# A minibinder against a BON domain-containing protein

The binder covers a stretch of helix and the loops around it on a BON domain-containing protein from an Armatimonadota bacterium. This surface mixes small hydrophobic side chains with acidic and basic ones. All structures and binding outcomes here come from calculation, and none has been measured.

Target sequence: MAMSPLTDREIEELARQALRADTRVDTGEVDVHVEDGTAFLTGAVDSAAERLAVVEDLEATRGVQDVVDDLVLRNYVERTDEELREAVRHALARDMSVNLELISVEASSGRVTLTGKVDSYSEKNAAEDVAWWTSGVTEVVSHLEVEDEIPADLKD

Starting binder, 86 residues: MSEKLRLIKAYLAQVLGAEQVQQGLRIDDIDGKTYLVRYLDEDGNEREERLSVDHDEDSDTFFIYNERNNLIDFYSRERYEALVNR

The two are predicted to dock like this:
């Protein structure tokens, strides 16, 4: 039997399976509907990073031709810049791979700016990810600089 | 009832809505900061999450983290009081 094109319902089930497999995503509040190969996303997510993860999972789903992103960020209540700055700092402090004393955090209207020095690309990525996954953050601007990798005992 | 448990209950009522809470929300206090949350979603499937709450005494702010250690919400003292006293 020749393979038939996927139906919208079959694409919808594959998309839901992709979301359920993604441990970064809380699927209980995200709905997917597929019509003529277009996937419509509705519901709520906690962070800008989660929103992007959901969209990417759908874009990677076999049969999905286009994604209409109608997701909302659940926490729409505005927080002060100081509250958001402190939230990101608190989240960074919990990540043992990040040296918060070398990182400056500023926040303005949902935009978080990270400035400072880090020891590796791994630390840079970790700090940026923490900010992106923090509730209330809509944008991350990173000016984190990875230190020179020449060992200190070789600089002399 | 501890402030952290009051926060988790109020937070979940806000996120899930009162109807879903009445349909079988269960919260197990694991160690005074970590909570096992079980509920039925809109499709009738059981969901299970572990949430943790940190209270920073210097800023007097409560932080809610999910299992992946992402900060999913936070409440200054003022916003905590507004939420739990609704």
């Amino acid at each position: 039997m020749a393979m038939s094109p996927l139906t919208d319902r079959e694409i919808e089930e594959l998309a839901r399976q992709a979301l359920r497999a993604d441990t970064r995503v809380d699927t209980g509040e995200v709905d997917v509907h597929v019509e003529d190969g277009t996937a419509f996303l509705t519901g709520a997510v906690d962070s800008a990073a989660e929103r992007l993860a959901v969209v990417e999972d759908l874009e990677a789903t076999r049969g999905v031709q286009d994604v209409v992103d109608d997701l909302v960020l659940r926490n729409y209540v505005e927080r002060t810049d100081e509250e958001l700055r402190e939230a990101v700092r608190h989240a960074l402090a919990r990540d043992m791979s990040v040296n918060l004393e070398l990182i400056s955090v500023e926040a303005s209207s949902g935009r978080v700016t990270l400035t400072g020095k880090v020891d590796s690309y791994s630390e840079k990525n970790a700090a940026e990810d923490v900010a992106w996954w923090t509730s209330g953050v809509t944008e991350v601007v990173s000016h984190l600089e990875v230190e020179d990798e020449i060992p200190a005992d070789l600089k002399d | 009832m501890s402030e952290k448990l009051r926060l988790i209950k109020a937070y979940l009522a806000q996120v899930l809505g009162a109807e879903q809470v009445q349909q079988g929300l269960r919260i197990d206090d694991i160690d005074g900061k970590t909570y096992l949350v079980r509920y039925l979603d809109e499709d009738g499937n059981e969901r299970e999450e572990r949430l943790s709450v940190d209270h920073d005494e210097d800023s007097d702010t409560f932080f809610i983290y999910n299992e992946r250690n992402n900060l999913i919400d936070f409440y200054s003292r003022e916003r905590y009081e507004a939420l739990v006293n609704r």

Every swap is made in the binder, and each trial is compared with the parent, the best design up to that point.

## The fifth strand and its neighbors

Trial 1 combines N70M and F74D, and predicted affinity falls sharply. In the parent, loop residue N70 rests against target W133, while F74, on the fifth strand, lies across target R79, E83, L84 and A87. The variant cannot be placed reliably. Trading a broad aromatic face for a small charged group is a plausible cause, but the swaps are not separated.

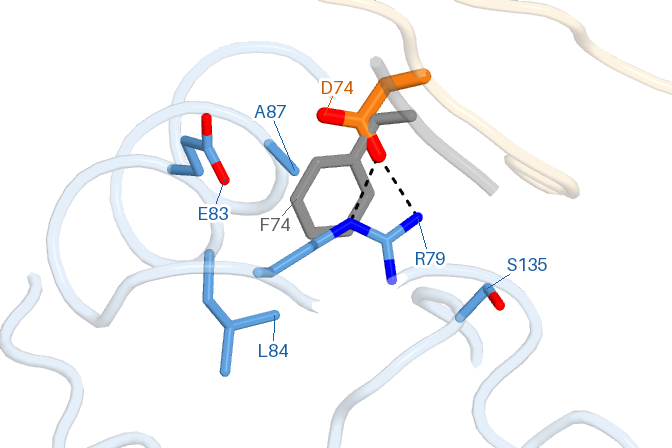
F74D near target R79, E83, L84 and A87, with the old side chain gray, the new one orange and target residues blue. Throughout, dashed lines are the polar contacts of just the one model drawn; a bond that most other predictions lack is treated as absent in the text.

Trial 2, I72L, is strongly disfavored by the calculation. Binder I72 sits against target D46 and hydrogen-bonds through its backbone to target S135. With leucine, the binding position becomes uncertain. The two side chains are isomers, so shape probably matters: isoleucine branches next to the backbone, which suits a strand.

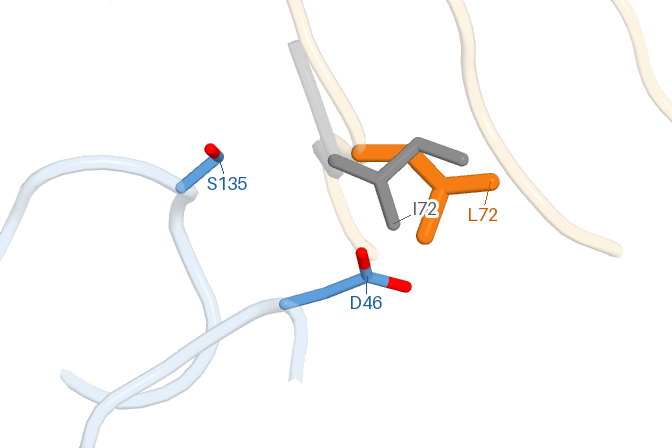
I72L beside target D46 and S135.

With F63I in trial 3, predicted binding is reduced. The parent's ring, on the fourth strand, covers A87 and H90 of the target helix, and the variant has no dependable pose. Isoleucine is still hydrophobic, but may lack the reach and flat face that this patch needs.

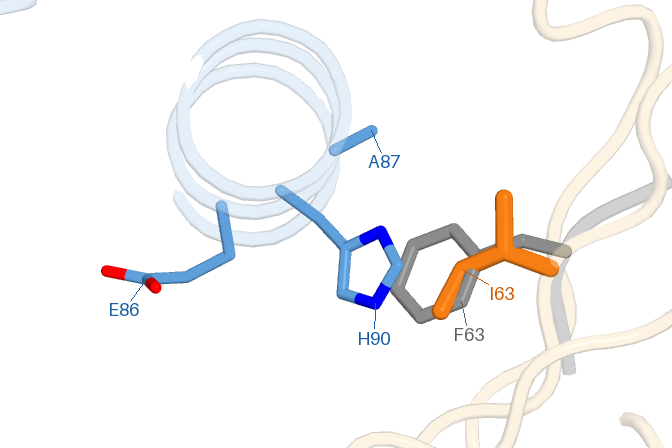
F63I with target E86, A87 and H90.

Trial 4 makes F74E alone, and the modelled interaction gets much weaker. No clear arrangement of the complex emerges. Glutamate could in principle pair with target R79, but it probably cannot replace the ring over target L84 and A87, and it would bring negative charge near target E83.

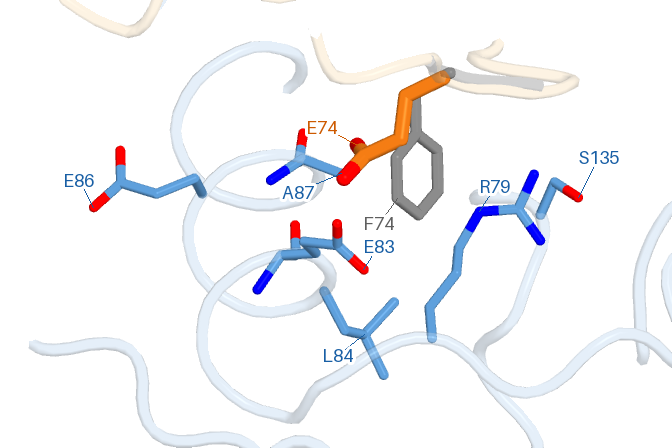
F74E, laid onto the earlier design's pose, with target R79, E83, L84 and A87.

## The strands and the adjoining loop

In trial 5, Y39K with S76Y is predicted to be deleterious. On the second strand, binder Y39 only grazes target D26, whereas lysine forms a salt bridge with target E29. On the fifth, binder S76 hydrogen-bonds to target E83, whereas tyrosine merely leans on it. Binder R47 also loses its hydrogen bond to target T27, and binder R79 its packing against target R79. These losses may outweigh the new ion pair.

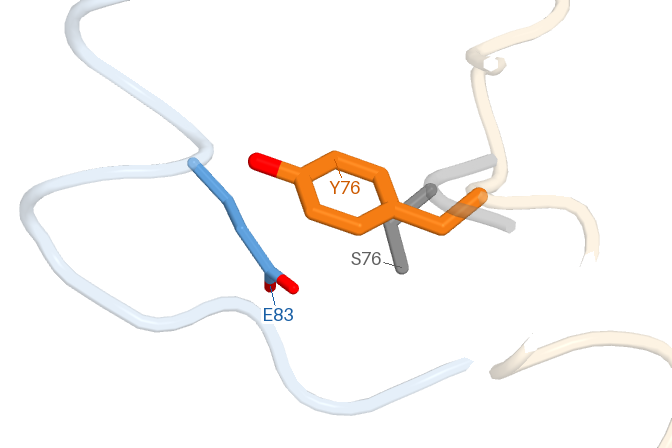
S76Y next to target E83.

Trial 6 pairs N69D with L71H, and predicted affinity drops steeply. In the parent's loop, N69 hydrogen-bonds to target R94, and L71 nestles among target A87, A91 and T134 while its backbone bonds to that of target S135. The variant's placement is unresolved. A polar histidine seems ill suited to that largely nonpolar hollow, though N69D may contribute.

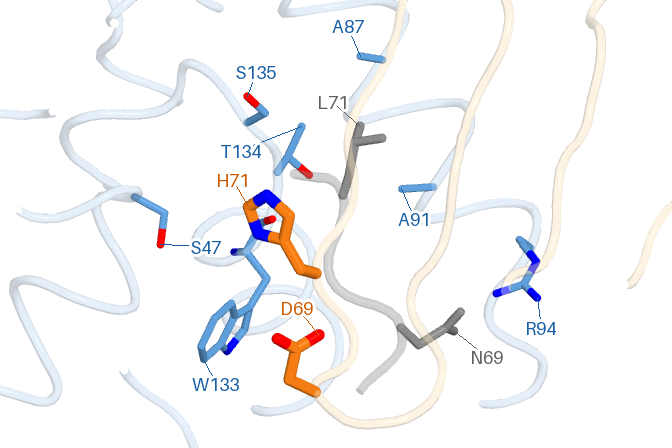
L71H and N69D with target A87, A91, R94, T134 and S135.

For Y39E and L71F in trial 7, predicted binding is greatly reduced, again without a trustworthy pose. Phenylalanine keeps position 71 hydrophobic, but it may be too bulky, as histidine may be, for the space leucine fills. Glutamate at 39 could also be repelled by target D26, so neither swap can take sole blame.

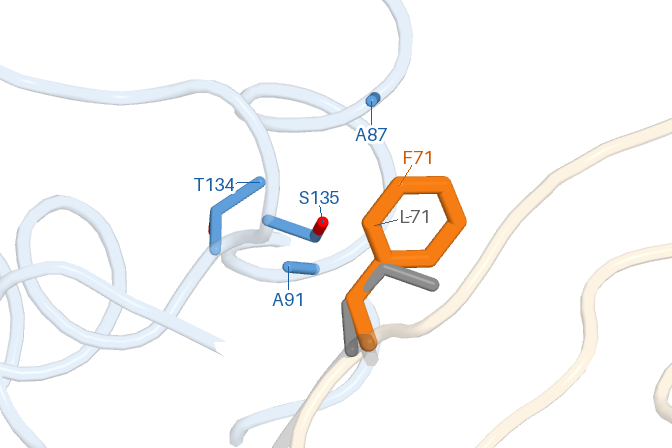
L71F among target A87, A91, T134 and S135.

Trial 8, I72Q, is disfavored by the calculation, and the binder finds no convincing position. Glutamine might have offered a hydrogen bond to target D46. Like leucine, however, it lacks the branch next to the backbone that may steady the strand against target S135.

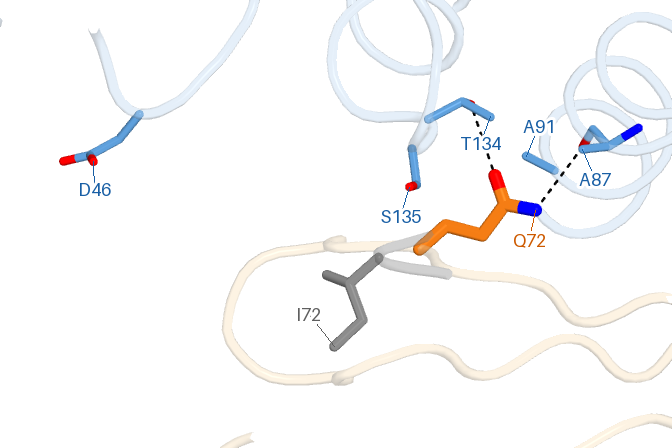
I72Q with target D46, T134 and S135.

## Along the target helix and its flanking loops

Trial 9 makes T61Q, and predicted affinity rises. Threonine, on the fourth strand, has no consistent target partner, while the longer glutamine just reaches target E83 and E86. A neutral amide is reasonable beside these acids, but the contacts do not really explain the gain, especially as binder F74 loses a backbone hydrogen bond to target R79 and binder R79 no longer packs against that arginine. T61Q joins the parent.

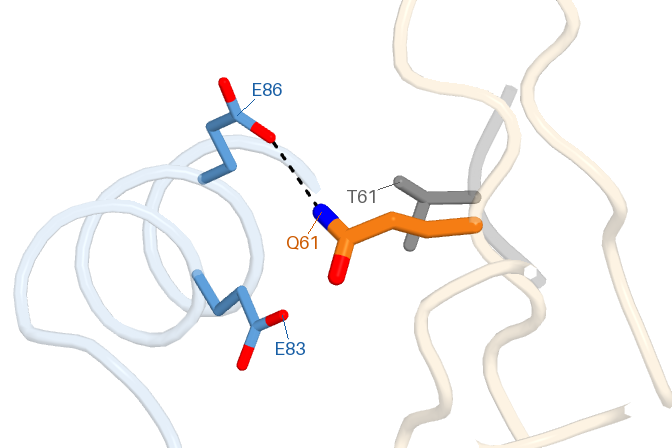
T61Q beside target E83 and E86.

In trial 10, I72V with Y75I, the modelled interaction gets weaker. Valine preserves the contacts with target D46 and S135, consistent with a role for early branching, and neither residue at 75 engages the target steadily. Elsewhere, binder D54 exchanges its salt bridge to target R94 for a hydrogen bond to target H90. Valine's smaller size or the missing tyrosine could be responsible; the contacts leave this open.

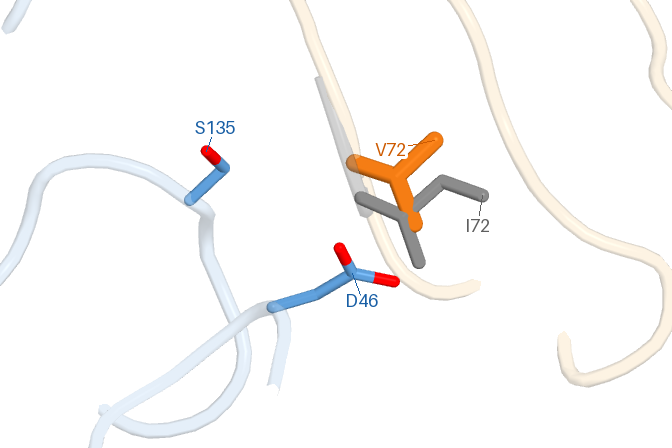
I72V beside target D46 and S135.

Trial 11 combines R47V and F63Y, and predicted binding is essentially unchanged. Valine gives up the third strand's hydrogen bond to target T27, while tyrosine keeps a ring over target A87 and H90. Binder Q61 gains a hydrogen bond to the backbone of target E83, and binder D54 makes the same exchange as in trial 10. The swaps may each be neutral or may cancel, and neither is kept.

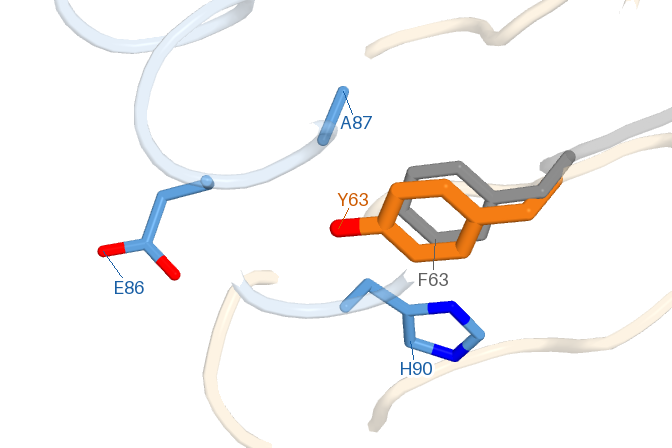
F63Y with target E86, A87 and H90.

Q20R and R79K together, in trial 12, are favored by the calculation. On the binder's second helix, Q20 has no steady partner, but arginine forms a salt bridge with target E29. On the third helix, binder R79 touches target V77 and sits near the like-charged target R79. Lysine keeps the V77 contact, avoids that close approach, bonds to the backbone of target E78 and forms a salt bridge with target E83. Binder Y75 also settles against target V77. Better charge pairing probably helps, although the share of each swap is unknown. Both are carried forward.

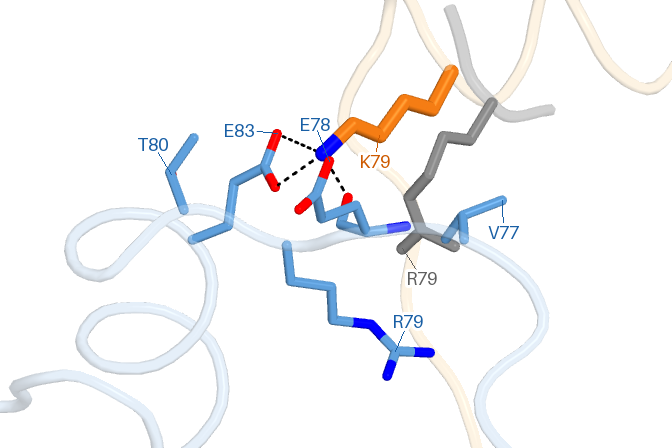
R79K with target V77, E78, R79 and E83.

Trial 13 makes D54R, and predicted affinity falls a long way. Binder D54, on the third strand, touches target H90 and forms a salt bridge with target R94. Arginine still touches the histidine but puts positive charge beside R94. Turning attraction into repulsion is the likely explanation.

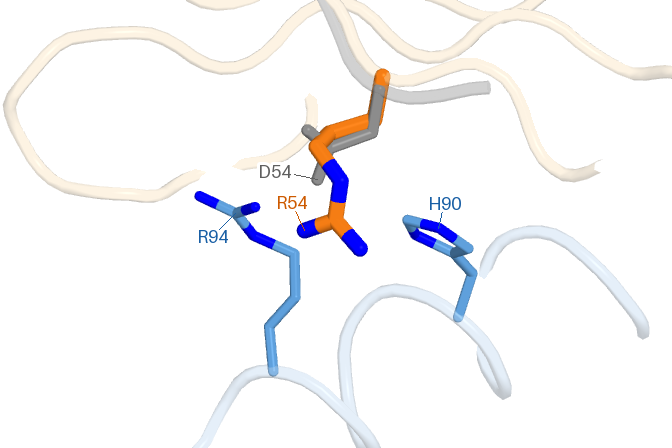
D54R facing target H90 and R94.

## The loop and the central strands

With R68Y and N70F in trial 14, predicted binding is reduced. Binder R68 lies along target R24 and hydrogen-bonds to the backbones of target T23 and R24, whereas tyrosine touches and bonds to T23 alone. Phenylalanine at 70 meets target W133, as asparagine does. A weaker hold on the target loop may be the cost, despite a new salt bridge from binder D43 to target R20, but the swaps are not isolated.

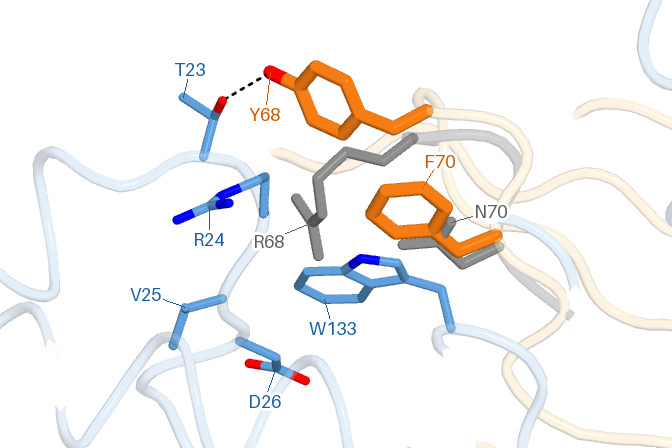
R68Y and N70F with target T23, R24 and W133.

Trial 15 pairs F63Y with D73N, and the modelled interaction gets stronger. Tyrosine again covers target A87 and H90. On the fifth strand, asparagine replaces aspartate's salt bridge to target R79 with a hydrogen bond. As in trial 11, binder Q61 bonds to the backbone of target E83, and binder D54 bonds to target H90 in place of R94. That earlier trial had a different parent and partner swap, so it cannot assign the gain to D73N. Both swaps enter the parent.

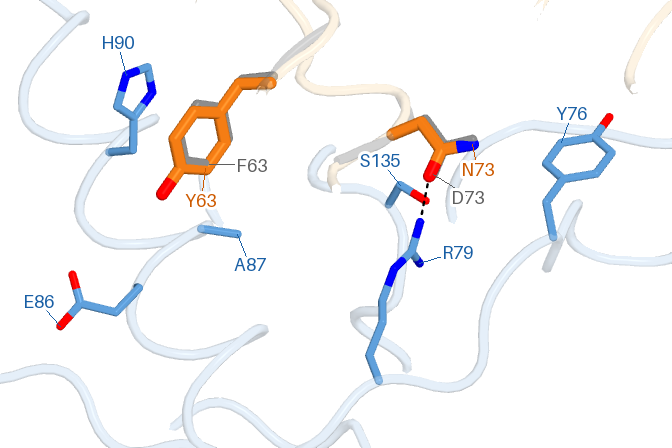
F63Y and D73N with target R79, A87 and H90.

In trial 16, S52A with F74D is predicted to be strongly deleterious. Serine and alanine at 52, on the third strand, both merely brush target R94. Aspartate at 74 forms a salt bridge with target R79 but gives up the ring's contacts with target E83, L84 and A87. Binder Q61 also loses its backbone partner. Together with trials 1 and 4, this suggests that an ion pair cannot replace the aromatic packing here.

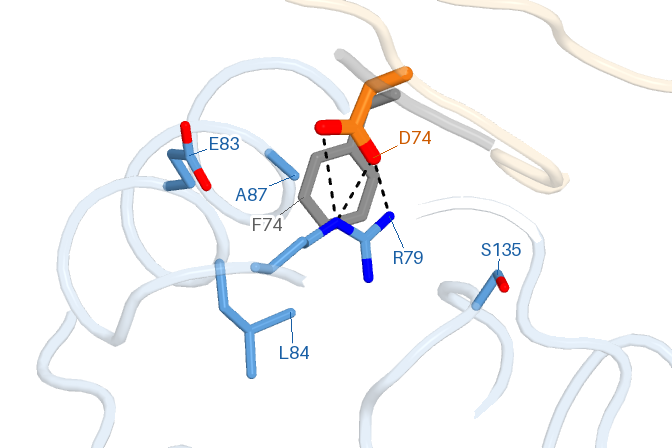
F74D with target R79, E83, L84 and A87.

## What the target wants from a binder

The best design comes from trial 15 and carries Q20R, T61Q, F63Y, D73N and R79K. Its predicted binding is much improved over the start, and its interface is modelled with confidence.

Final binder: MSEKLRLIKAYLAQVLGAERVQQGLRIDDIDGKTYLVRYLDEDGNEREERLSVDHDEDSDQFYIYNERNNLINFYSREKYEALVNR

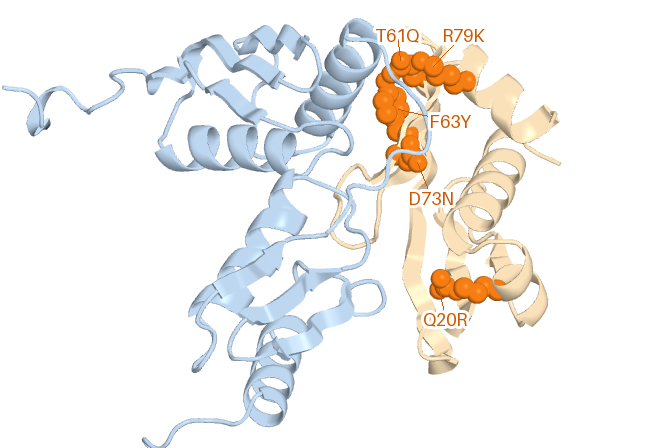
The whole final complex, with the target pale blue, the binder pale orange and side chains that differ from the start as orange spheres.

The predictions favor a closely fitted hydrophobic center. In the binder, that means phenylalanine at 74 over target L84 and A87, an aromatic ring at 63 over target A87 and H90, and isoleucine at 72, with its backbone bonded to target S135. Leucine at 71 also appears important, although its replacements always came with another swap. Binder Y65 contacts target H90, A91 and R94 but was never varied.

Around this center, the calculations favor glutamine at binder position 61 and aspartate over arginine at 54. With support only from paired swaps, they also favor arginine at 20 near target E29, lysine at 79 near target E83, asparagine at 73, and keeping binder R68, N70 and S76.

They argue against acids at 74, positive charge at 54, a nonaromatic replacement such as isoleucine at 63, and probably rings at 71. Even a change as small as isoleucine to leucine at 72 is predicted to be costly, and a new salt bridge alone does not ensure stronger predicted binding.